# Substitutions in a minibinder against the archaeal UPF0292 protein LFW831_02820

Target: MQDNRNNARQKGTYDVEALEELISALLEASGRGAVIIVEGRRDQESLRALGIPGPVITASHKPALALAEDLARAHREIIVLTDWDEKGEEMALQIEKHLRCSGSRGDVEIRSRLKRLVKKDIKDVESLSQYVGRMRELYGT

Starting binder: DKKDKKDKKDKKGKKTPEEQLEEDEHQAEDYQQMIAFFARRVERINADSEEGAEARADAEYQYAYYAAEYAEFLARLQ

Modelled complex:
């Protein structure tokens, strides 16, 4: 009983610290001009609420191949941040594959790390800003 | 049968005119935000070093890219 409570509190604190590191990495990349690919408008709004300043492009407005070709030509640093449900996983794989075929590379590591931290609680990027705020309130230092 | 008050789309899944206008306004605002972001980068990057000059040139390219995309978007609305 005691070990389970201590582990839950300690894990929550570590999760917030890891989450903050990933948000900071995303902010830094965006600040130097990285483009972030999300699924839709509400995901965009969530990232803006987190303070993301740079380009956030929605994937839902054109085929993944056309999107990847345009972005590979225009951007040096590309981050794929689609939702963590089955559709978002498929989109991330297709976009990253098309970027490779176009001679570029999409960063999927931030997405993967975020998934491990949040997947039990949320499945979409739309919810990320509120989730981060809630974790800061509960476990923030 | 009456649909729930949440249903805003027509029966064929097409966007309503209100939904299309809202999406177009959001897209215009997003283009403006991206253009402003790169304009500020161009202004603020110190280009005295080779790395700084390359970064500013990239920001200038990105500014022009999104300005052109915005112009094409506006043309499609007409």
């Amino acid at each position: 009983m005691q070990d389970n409570r201590n582990n839950a509190r300690q894990k929550g604190t570590y999760d917030v610290e890891a989450l903050e590191e990933l948000i900071s990495a995303l902010l830094e990349a965006s600040g130097r001009g990285a483009v972030i690919i999300v699924e839709g408008r509400r995901d965009q709004e969530s990232l803006r609420a987190l303070g993301i300043p740079g380009p956030v492009i929605t994937a839902s407005h054109k085929p993944a191949l056309a999107l990847a070709e345009d972005l590979a030509r225009a951007h040096r640093e590309i981050i794929v941040l689609t939702d963590w449900d089955e559709k978002g996983e498929e989109m991330a794989l297709q976009i990253e594959k098309h970027l490779r075929c176009s001679g570029s590379r999409g960063d999927v590591e931030i997405r993967s790390r975020l998934k491990r931290l949040v997947k039990k609680d949320i499945k979409d990027v739309e919810s990320l800003s509120q989730y981060v705020g809630r974790m800061r309130e509960l476990y923030g230092t | 049968d009456k649909k729930d008050k949440k249903d805003k789309k027509d029966k064929k899944g097409k966007k309503t005119p209100e939904e299309q206008l809202e999406e177009d306004e959001h897209q215009a605002e997003d283009y403006q935000q991206m253009i402003a972001f790169f304009a500020r980068r161009v202004e603020r990057i110190n280009a005295d070093s080779e790395e700084g000059a390359e970064a500013r040139a990239d920001a200038e390219y990105q500014y022009a890219y999104y300005a052109a995309e915005y112009a094409e978007f506006l043309a499609r609305l007409q």

The site centred on the target's G31–G33 and P53–I57 stretches, flanked by R41, Q44 and R48 on one side and D70–R76 on the other. The 78-residue binder covered it with helices 2 and 3. None of these binders was made or tested, so all structures and binding effects are computed predictions. Each variant was built from the incumbent, the best design up to that point, and compared with it.

## Helix 3

With Y66->K, the binder was expected to bind about as tightly as before, and the starting design stayed. On helix 3, tyrosine had lain against target P55, I57 and H75 and hydrogen bonded to H75, whereas lysine found no lasting partner. The salt bridge from binder D30 to target R48 also disappeared, while binder Y61 gained a hydrogen bond to the backbone of target R73. That gain may have offset the losses, or those contacts may have contributed little.

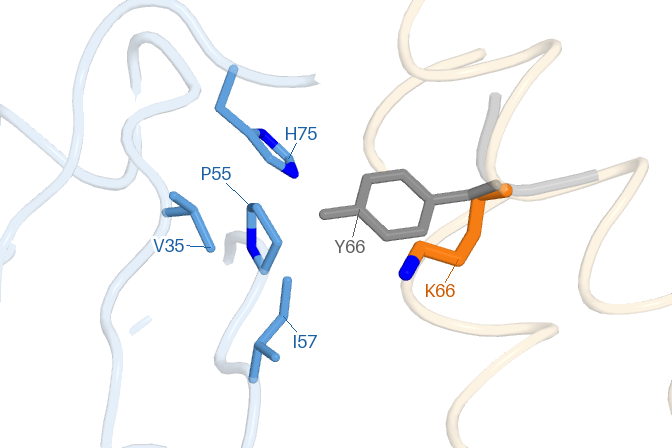
Y66->K near target V35, P55, I57 and H75, with the old side chain gray, the new one orange and target residues blue. The close-ups each come from a single predicted structure, whose polar contacts are dashed; the text goes by what most predictions agree on, which may be fewer bonds.

The Y61->R variant was modelled as a stronger binder and became the incumbent. Tyrosine had rested on target A74, while arginine only grazed target R76. Trading a packing contact for a positive charge near another arginine hardly looks helpful, and these contacts did not explain the gain.

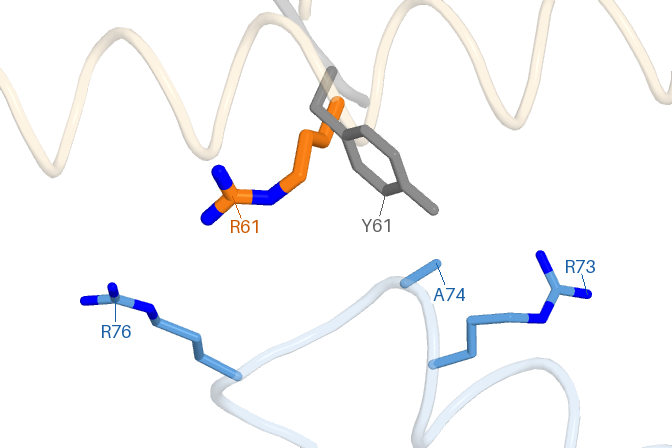
Y61->R beside target R73, A74 and R76.

R76->K in the binder had no appreciable predicted effect and was not kept. Neither side chain at this helix 3 position held on to the target, and the swap preserved the charge.

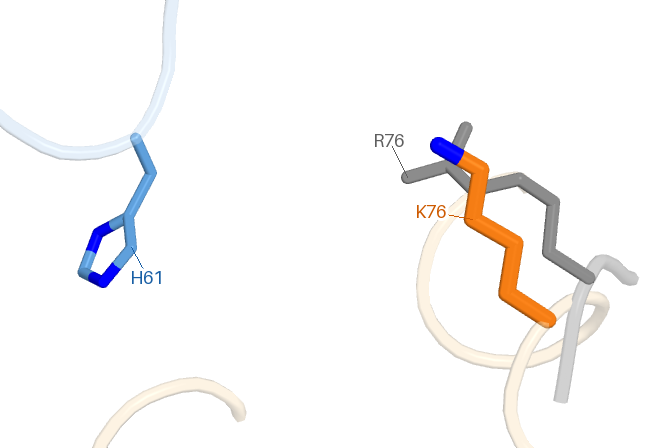
Binder R76->K, shown with target H61.

## Helix 2 and the N-terminal region

For M34->K, predicted affinity declined, so methionine stayed. Both side chains lay against target P55 from helix 2, and lysine added a hydrogen bond to the V56 backbone. Placing a charge against a largely nonpolar surface probably cost more than that bond repaid. The salt bridge between binder D30 and target R48 was lost too, though it had gone without a net penalty in Y66->K.

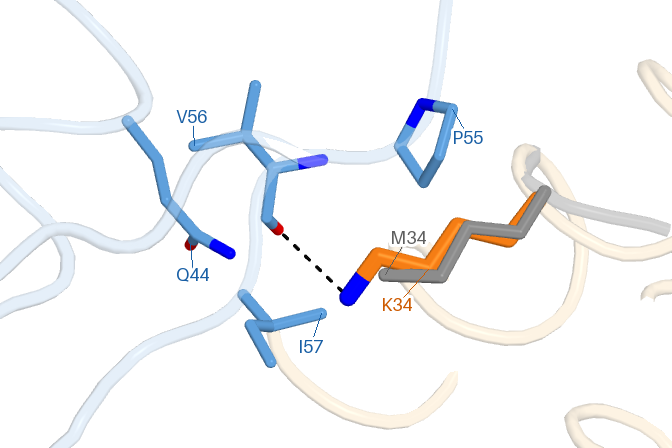
M34->K near target Q44, P55, V56 and I57.

With F37->T, the binder was expected to bind far less tightly, and the variant was dropped. This helix 2 phenylalanine had covered target G31, G33, P53, G54 and P55. Glycines leave backbone exposed, and together with prolines they offer a good seat for a flat ring. Short, branched threonine presumably could not cover it, and no reliable binding pose emerged.

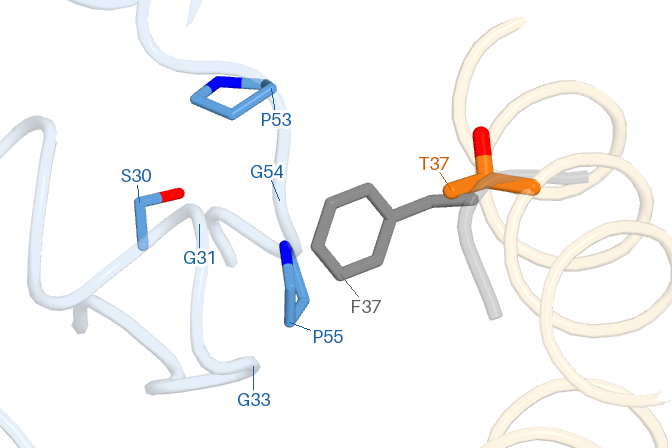
F37->T at target S30, G31, G33 and P53–P55.

The K11->E variant looked no different as a binder in the model and was not retained. Neither residue at this helix 1 position made a persistent target contact, which probably explains why even a charge reversal went unnoticed.

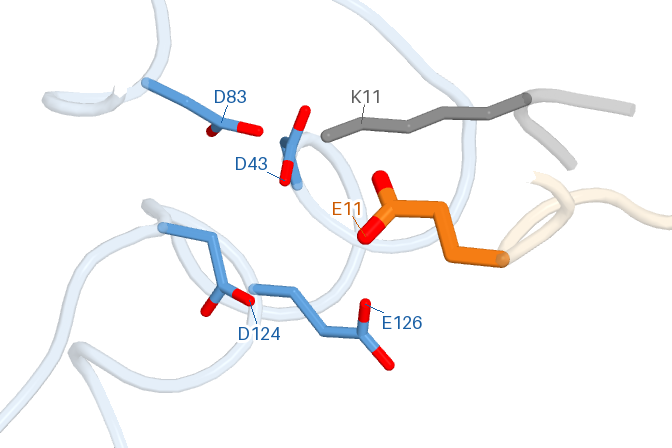
K11->E with target D43, D83, D124 and E126, the old binder overlaid on the new pose.

D10->S + D30->I was computed to be unfavorable and was set aside. Position 10, in helix 1, stayed clear of the target either way. On helix 2, D30 had hydrogen bonded to target Q44 and paired with R48, but isoleucine merely brushed those residues and V56. Losing a carboxylate at this polar edge was the likelier cause, although neither substitution was tried alone.

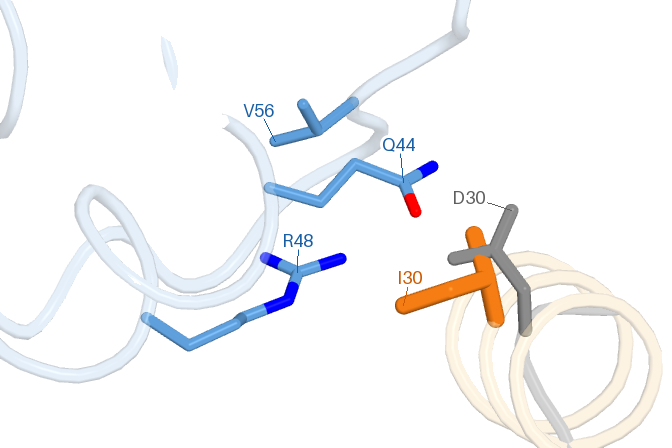
D30->I facing target Q44, R48 and V56.

Predicted affinity for D30->F + F37->K fell far below the incumbent's, and neither was kept. The model could not place the binder with confidence. The pair removed both the carboxylate facing target Q44 and R48 and the ring on the glycine-proline surface. Losing the ring could have been enough, given F37->T, but the two effects were not separated.

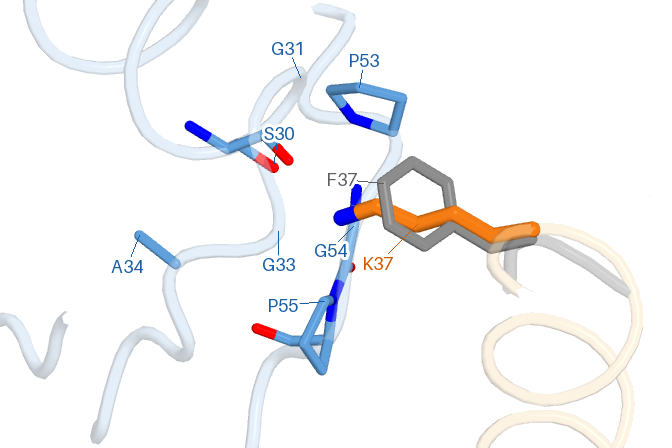
F37->K near target G31, G33, A34 and P53–P55, the variant overlaid on the earlier design's pose.

## Around target A74 and R32

With Y65->F, the binder was expected to bind more tightly, and this became the incumbent. The helix 3 tyrosine had touched target A74, while phenylalanine lay against D70, A74 and H75. Binder Q62 also gained a hydrogen bond to the backbone of target G33. Removing the hydroxyl plausibly let the ring settle closer without having to bury a polar group.

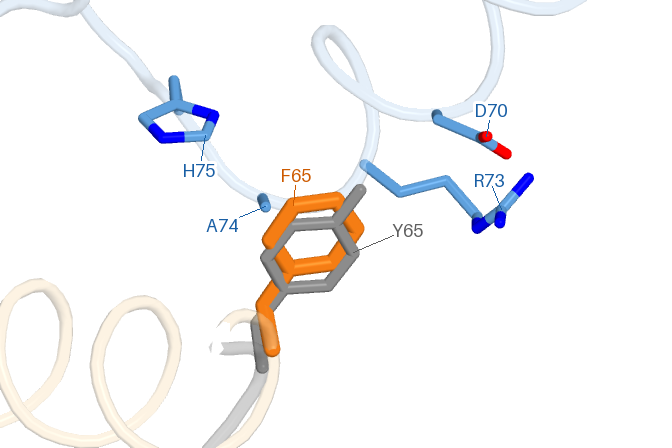
Y65->F against target D70, R73, A74 and H75.

The binder's R41->M variant was modelled as weaker, so arginine stayed. From helix 2, it had hydrogen bonded to the backbone of target G31 and R32 while lying along R32. Methionine preserved that packing but cannot donate hydrogen bonds. The pose shifted, and binder Q62 lost its bond to target G33. The arginine's polar tip therefore seemed to help hold the binder in place.

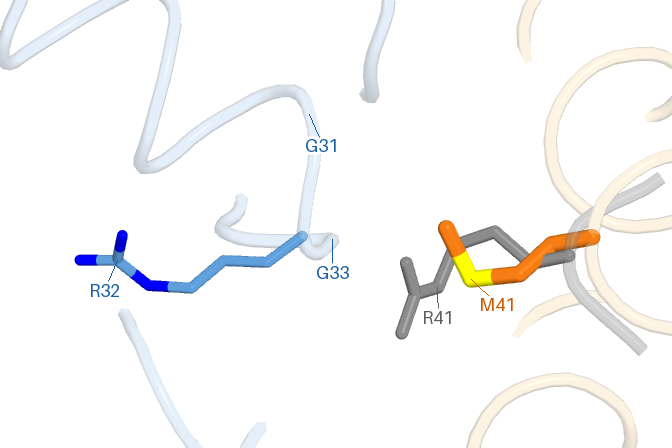
Binder R41->M beside target G31, R32 and G33.

## The P55–I57 surface and the R73–R76 edge

M34->Y + Q62->S was predicted to be strongly favorable, and both were carried forward. Y34 kept methionine's packing on target P55 and I57 and added a hydrogen bond to the V56 backbone, a bond lysine had also made, but now without a charge. On helix 3, Q62 had bonded to the backbone of target G33 and leaned on H75, whereas the smaller serine bonded to the A74 backbone.

Elsewhere, binder Q27 gained a hydrogen bond to target H61, binder R61 gained one to the backbone of target R73, and binder F38 reached target H75. Binder Y66 lost touch with target I57. The two helices may have seated better overall, but the gain could not be assigned to either substitution alone.

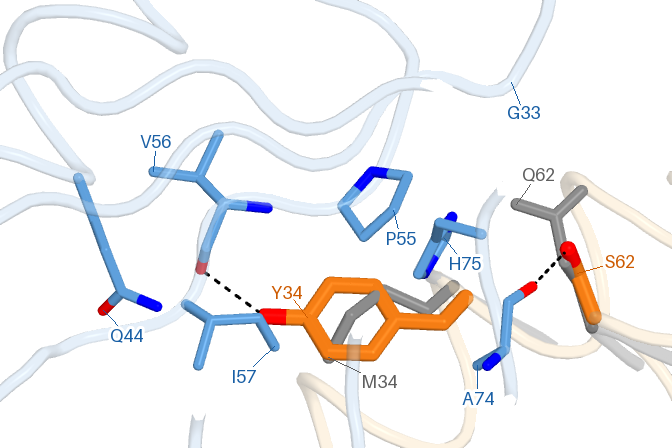
M34->Y + Q62->S with target G33, Q44, P55–I57, A74 and H75.

For Y34->V + Y66->E, predicted affinity dropped sharply, and the incumbent stood. Valine still touched target P55 but lost I57 and the V56 backbone bond, while glutamate preserved tyrosine's packing and hydrogen bonding with H75. The pose moved and binder F37 came off target G31. New hydrogen bonds from binder H26 and S62 to target Q44 and H75, respectively, did not compensate. I would suspect position 34 more, since position 66 had tolerated lysine earlier, but glutamate may also have contributed.

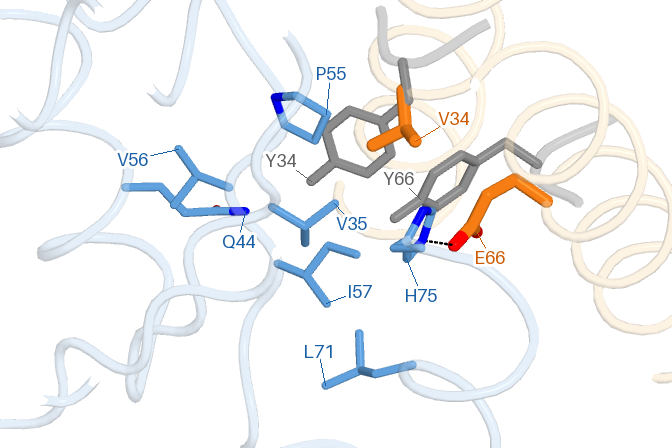
Y34->V + Y66->E near target V35, Q44, P55–I57, L71 and H75.

With S62->Y, the binder was expected to bind much less tightly, so serine stayed. Tyrosine gave up the bond to the backbone of target A74, instead lying on A74 and H75 and bonding to the R76 backbone. Binder K5 even reached target D83 and D124, forming a salt bridge with the former. However, binder F37 lost target G33, and binder R61 lost its bond to target R73. The bulky ring probably disturbed the fit of its neighbours, outweighing the added contacts.

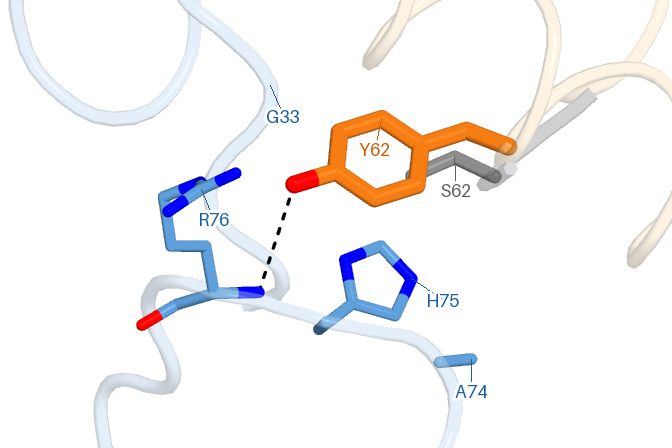
S62->Y near target G33, A74, H75 and R76.

The Q33->S variant was modelled as binding about equally well and was not adopted. On helix 2, glutamine had only skimmed target R48, P53 and G54, and serine made no lasting contact. The bond between binder Q27 and target H61 also vanished, suggesting that both contacts were peripheral.

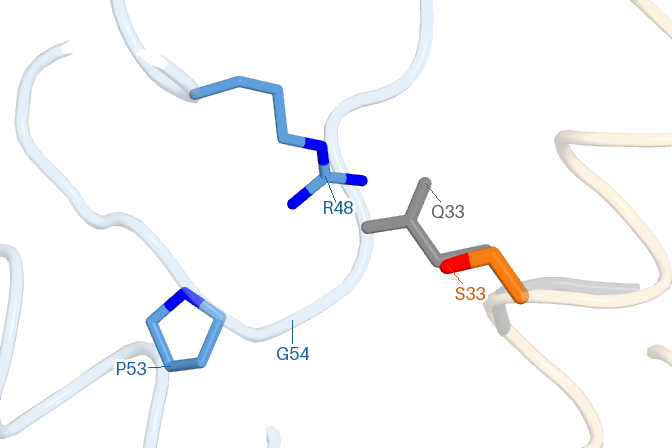
Q33->S near target R48, P53 and G54.

R61->A in the binder was computed to be unfavorable, and arginine was retained. Alanine lost the hydrogen bond to the backbone of target R73 and made no steady contact in its place. A long hydrogen bond donor seemed to suit this edge, although arginine had beaten tyrosine before that bond appeared, so it may be only part of the reason.

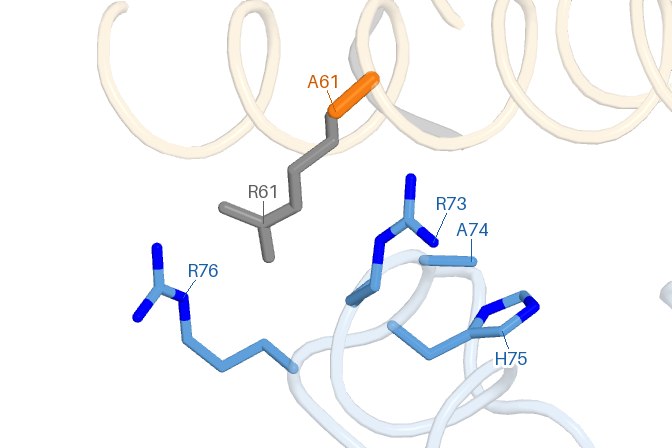
Binder R61->A beside target R73–R76.

Predicted affinity for S62->H was far below the incumbent's, and it was discarded. Histidine rested on target R76 instead of bonding to the A74 backbone, and the pose shifted. Binder F38 lost target H75, while binder R41 and R61 lost their bonds to the backbone of target R32 and R73, respectively. As with tyrosine, a rigid ring seemed too bulky for a spot that had accepted serine or flexible glutamine.

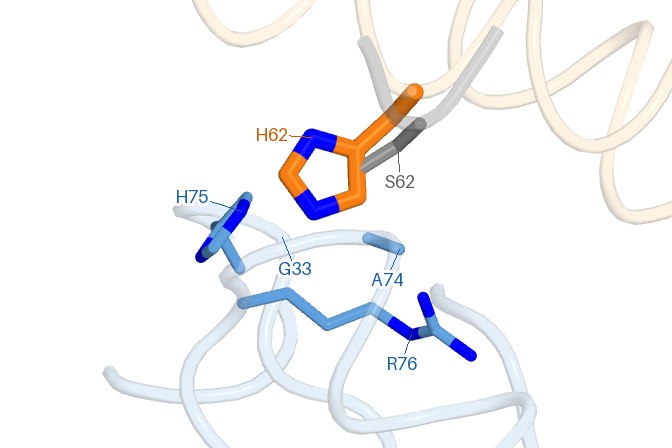
S62->H near target G33, A74, H75 and R76.

## The glycine-proline surface

With F37->T + F38->Y, the binder was expected to bind far less tightly, and the pair was not kept. F37 had covered the target's glycines and prolines, with its helix 2 neighbour F38 on target G33, P55 and H75. No dependable pose remained. Since F37->T alone had done the same in an earlier design, this said little about tyrosine at 38, except that it offered no rescue.

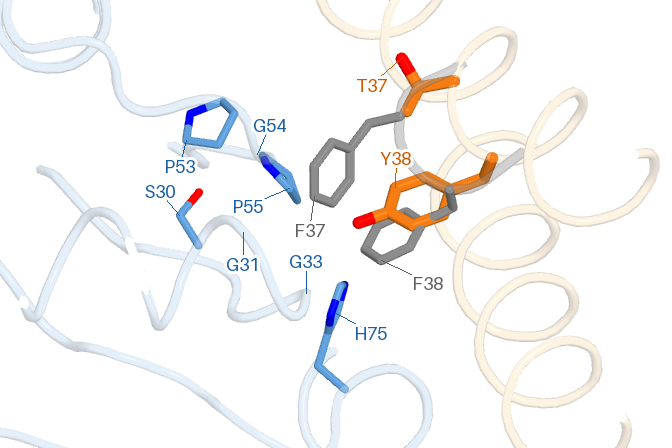
F37->T + F38->Y at target S30, G31, G33, P53–P55 and H75.

The F37->E + R61->L variant was modelled as a much weaker binder and was also dropped. Again the binding pose was uncertain. Glutamate replaced the ring with a charge that had no obvious partner on that surface, and leucine could not make arginine's bond to target R73. The result matched the other replacements of F37, though both substitutions may have hurt.

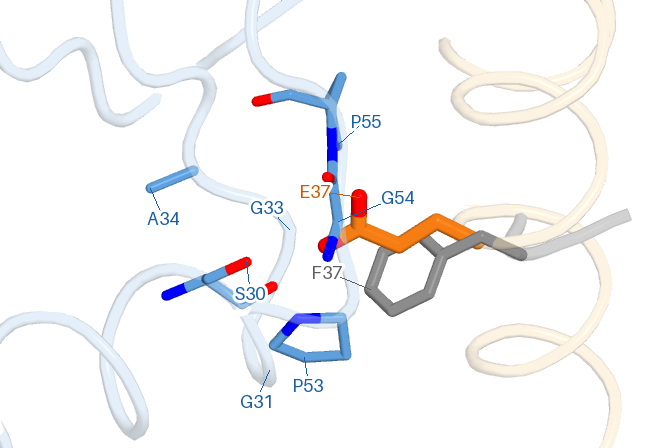
F37->E near target G31, G33, A34 and P53–P55, the variant overlaid on the earlier design's pose.

## What this target wants

The best design carried M34->Y + Y61->R + Q62->S + Y65->F. It had a confidently modelled interface and was predicted to bind far better than the start.

Final binder: DKKDKKDKKDKKGKKTPEEQLEEDEHQAEDYQQYIAFFARRVERINADSEEGAEARADAERSYAFYAAEYAEFLARLQ

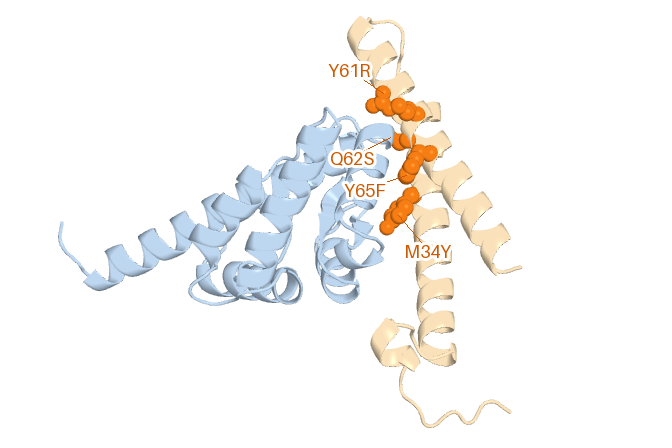
The final complex, with the target pale blue, the binder pale orange and side chains that differ from the start as orange spheres.

The predictions favored an aromatic centre, with binder F37 on the target's glycine-proline surface and F38 beside it, though 38 was never varied alone. They preferred phenylalanine to tyrosine at 65, against target D70 and A74. The best arrangement paired tyrosine at 34, covering target P55 and I57 and bonding to V56, with a small serine at 62.

Around that centre, they favored polar side chains: binder R41 and R61 bonding to the target's backbone, and probably D30 facing target Q44 and R48. Binder E54 and D58 also paired with target R76, and binder E69 with target K62 despite lying near the like-charged D70, but those positions were never varied. Binder positions 11, 33, 66 and 76 each tolerated a single substitution.

The predictions argued against replacing F37 with a small or charged residue, putting lysine at 34, crowding 62 with a ring, or exchanging the arginines at 41 and 61 for nonpolar side chains. Extra contacts did not help when they came at the expense of the central fit.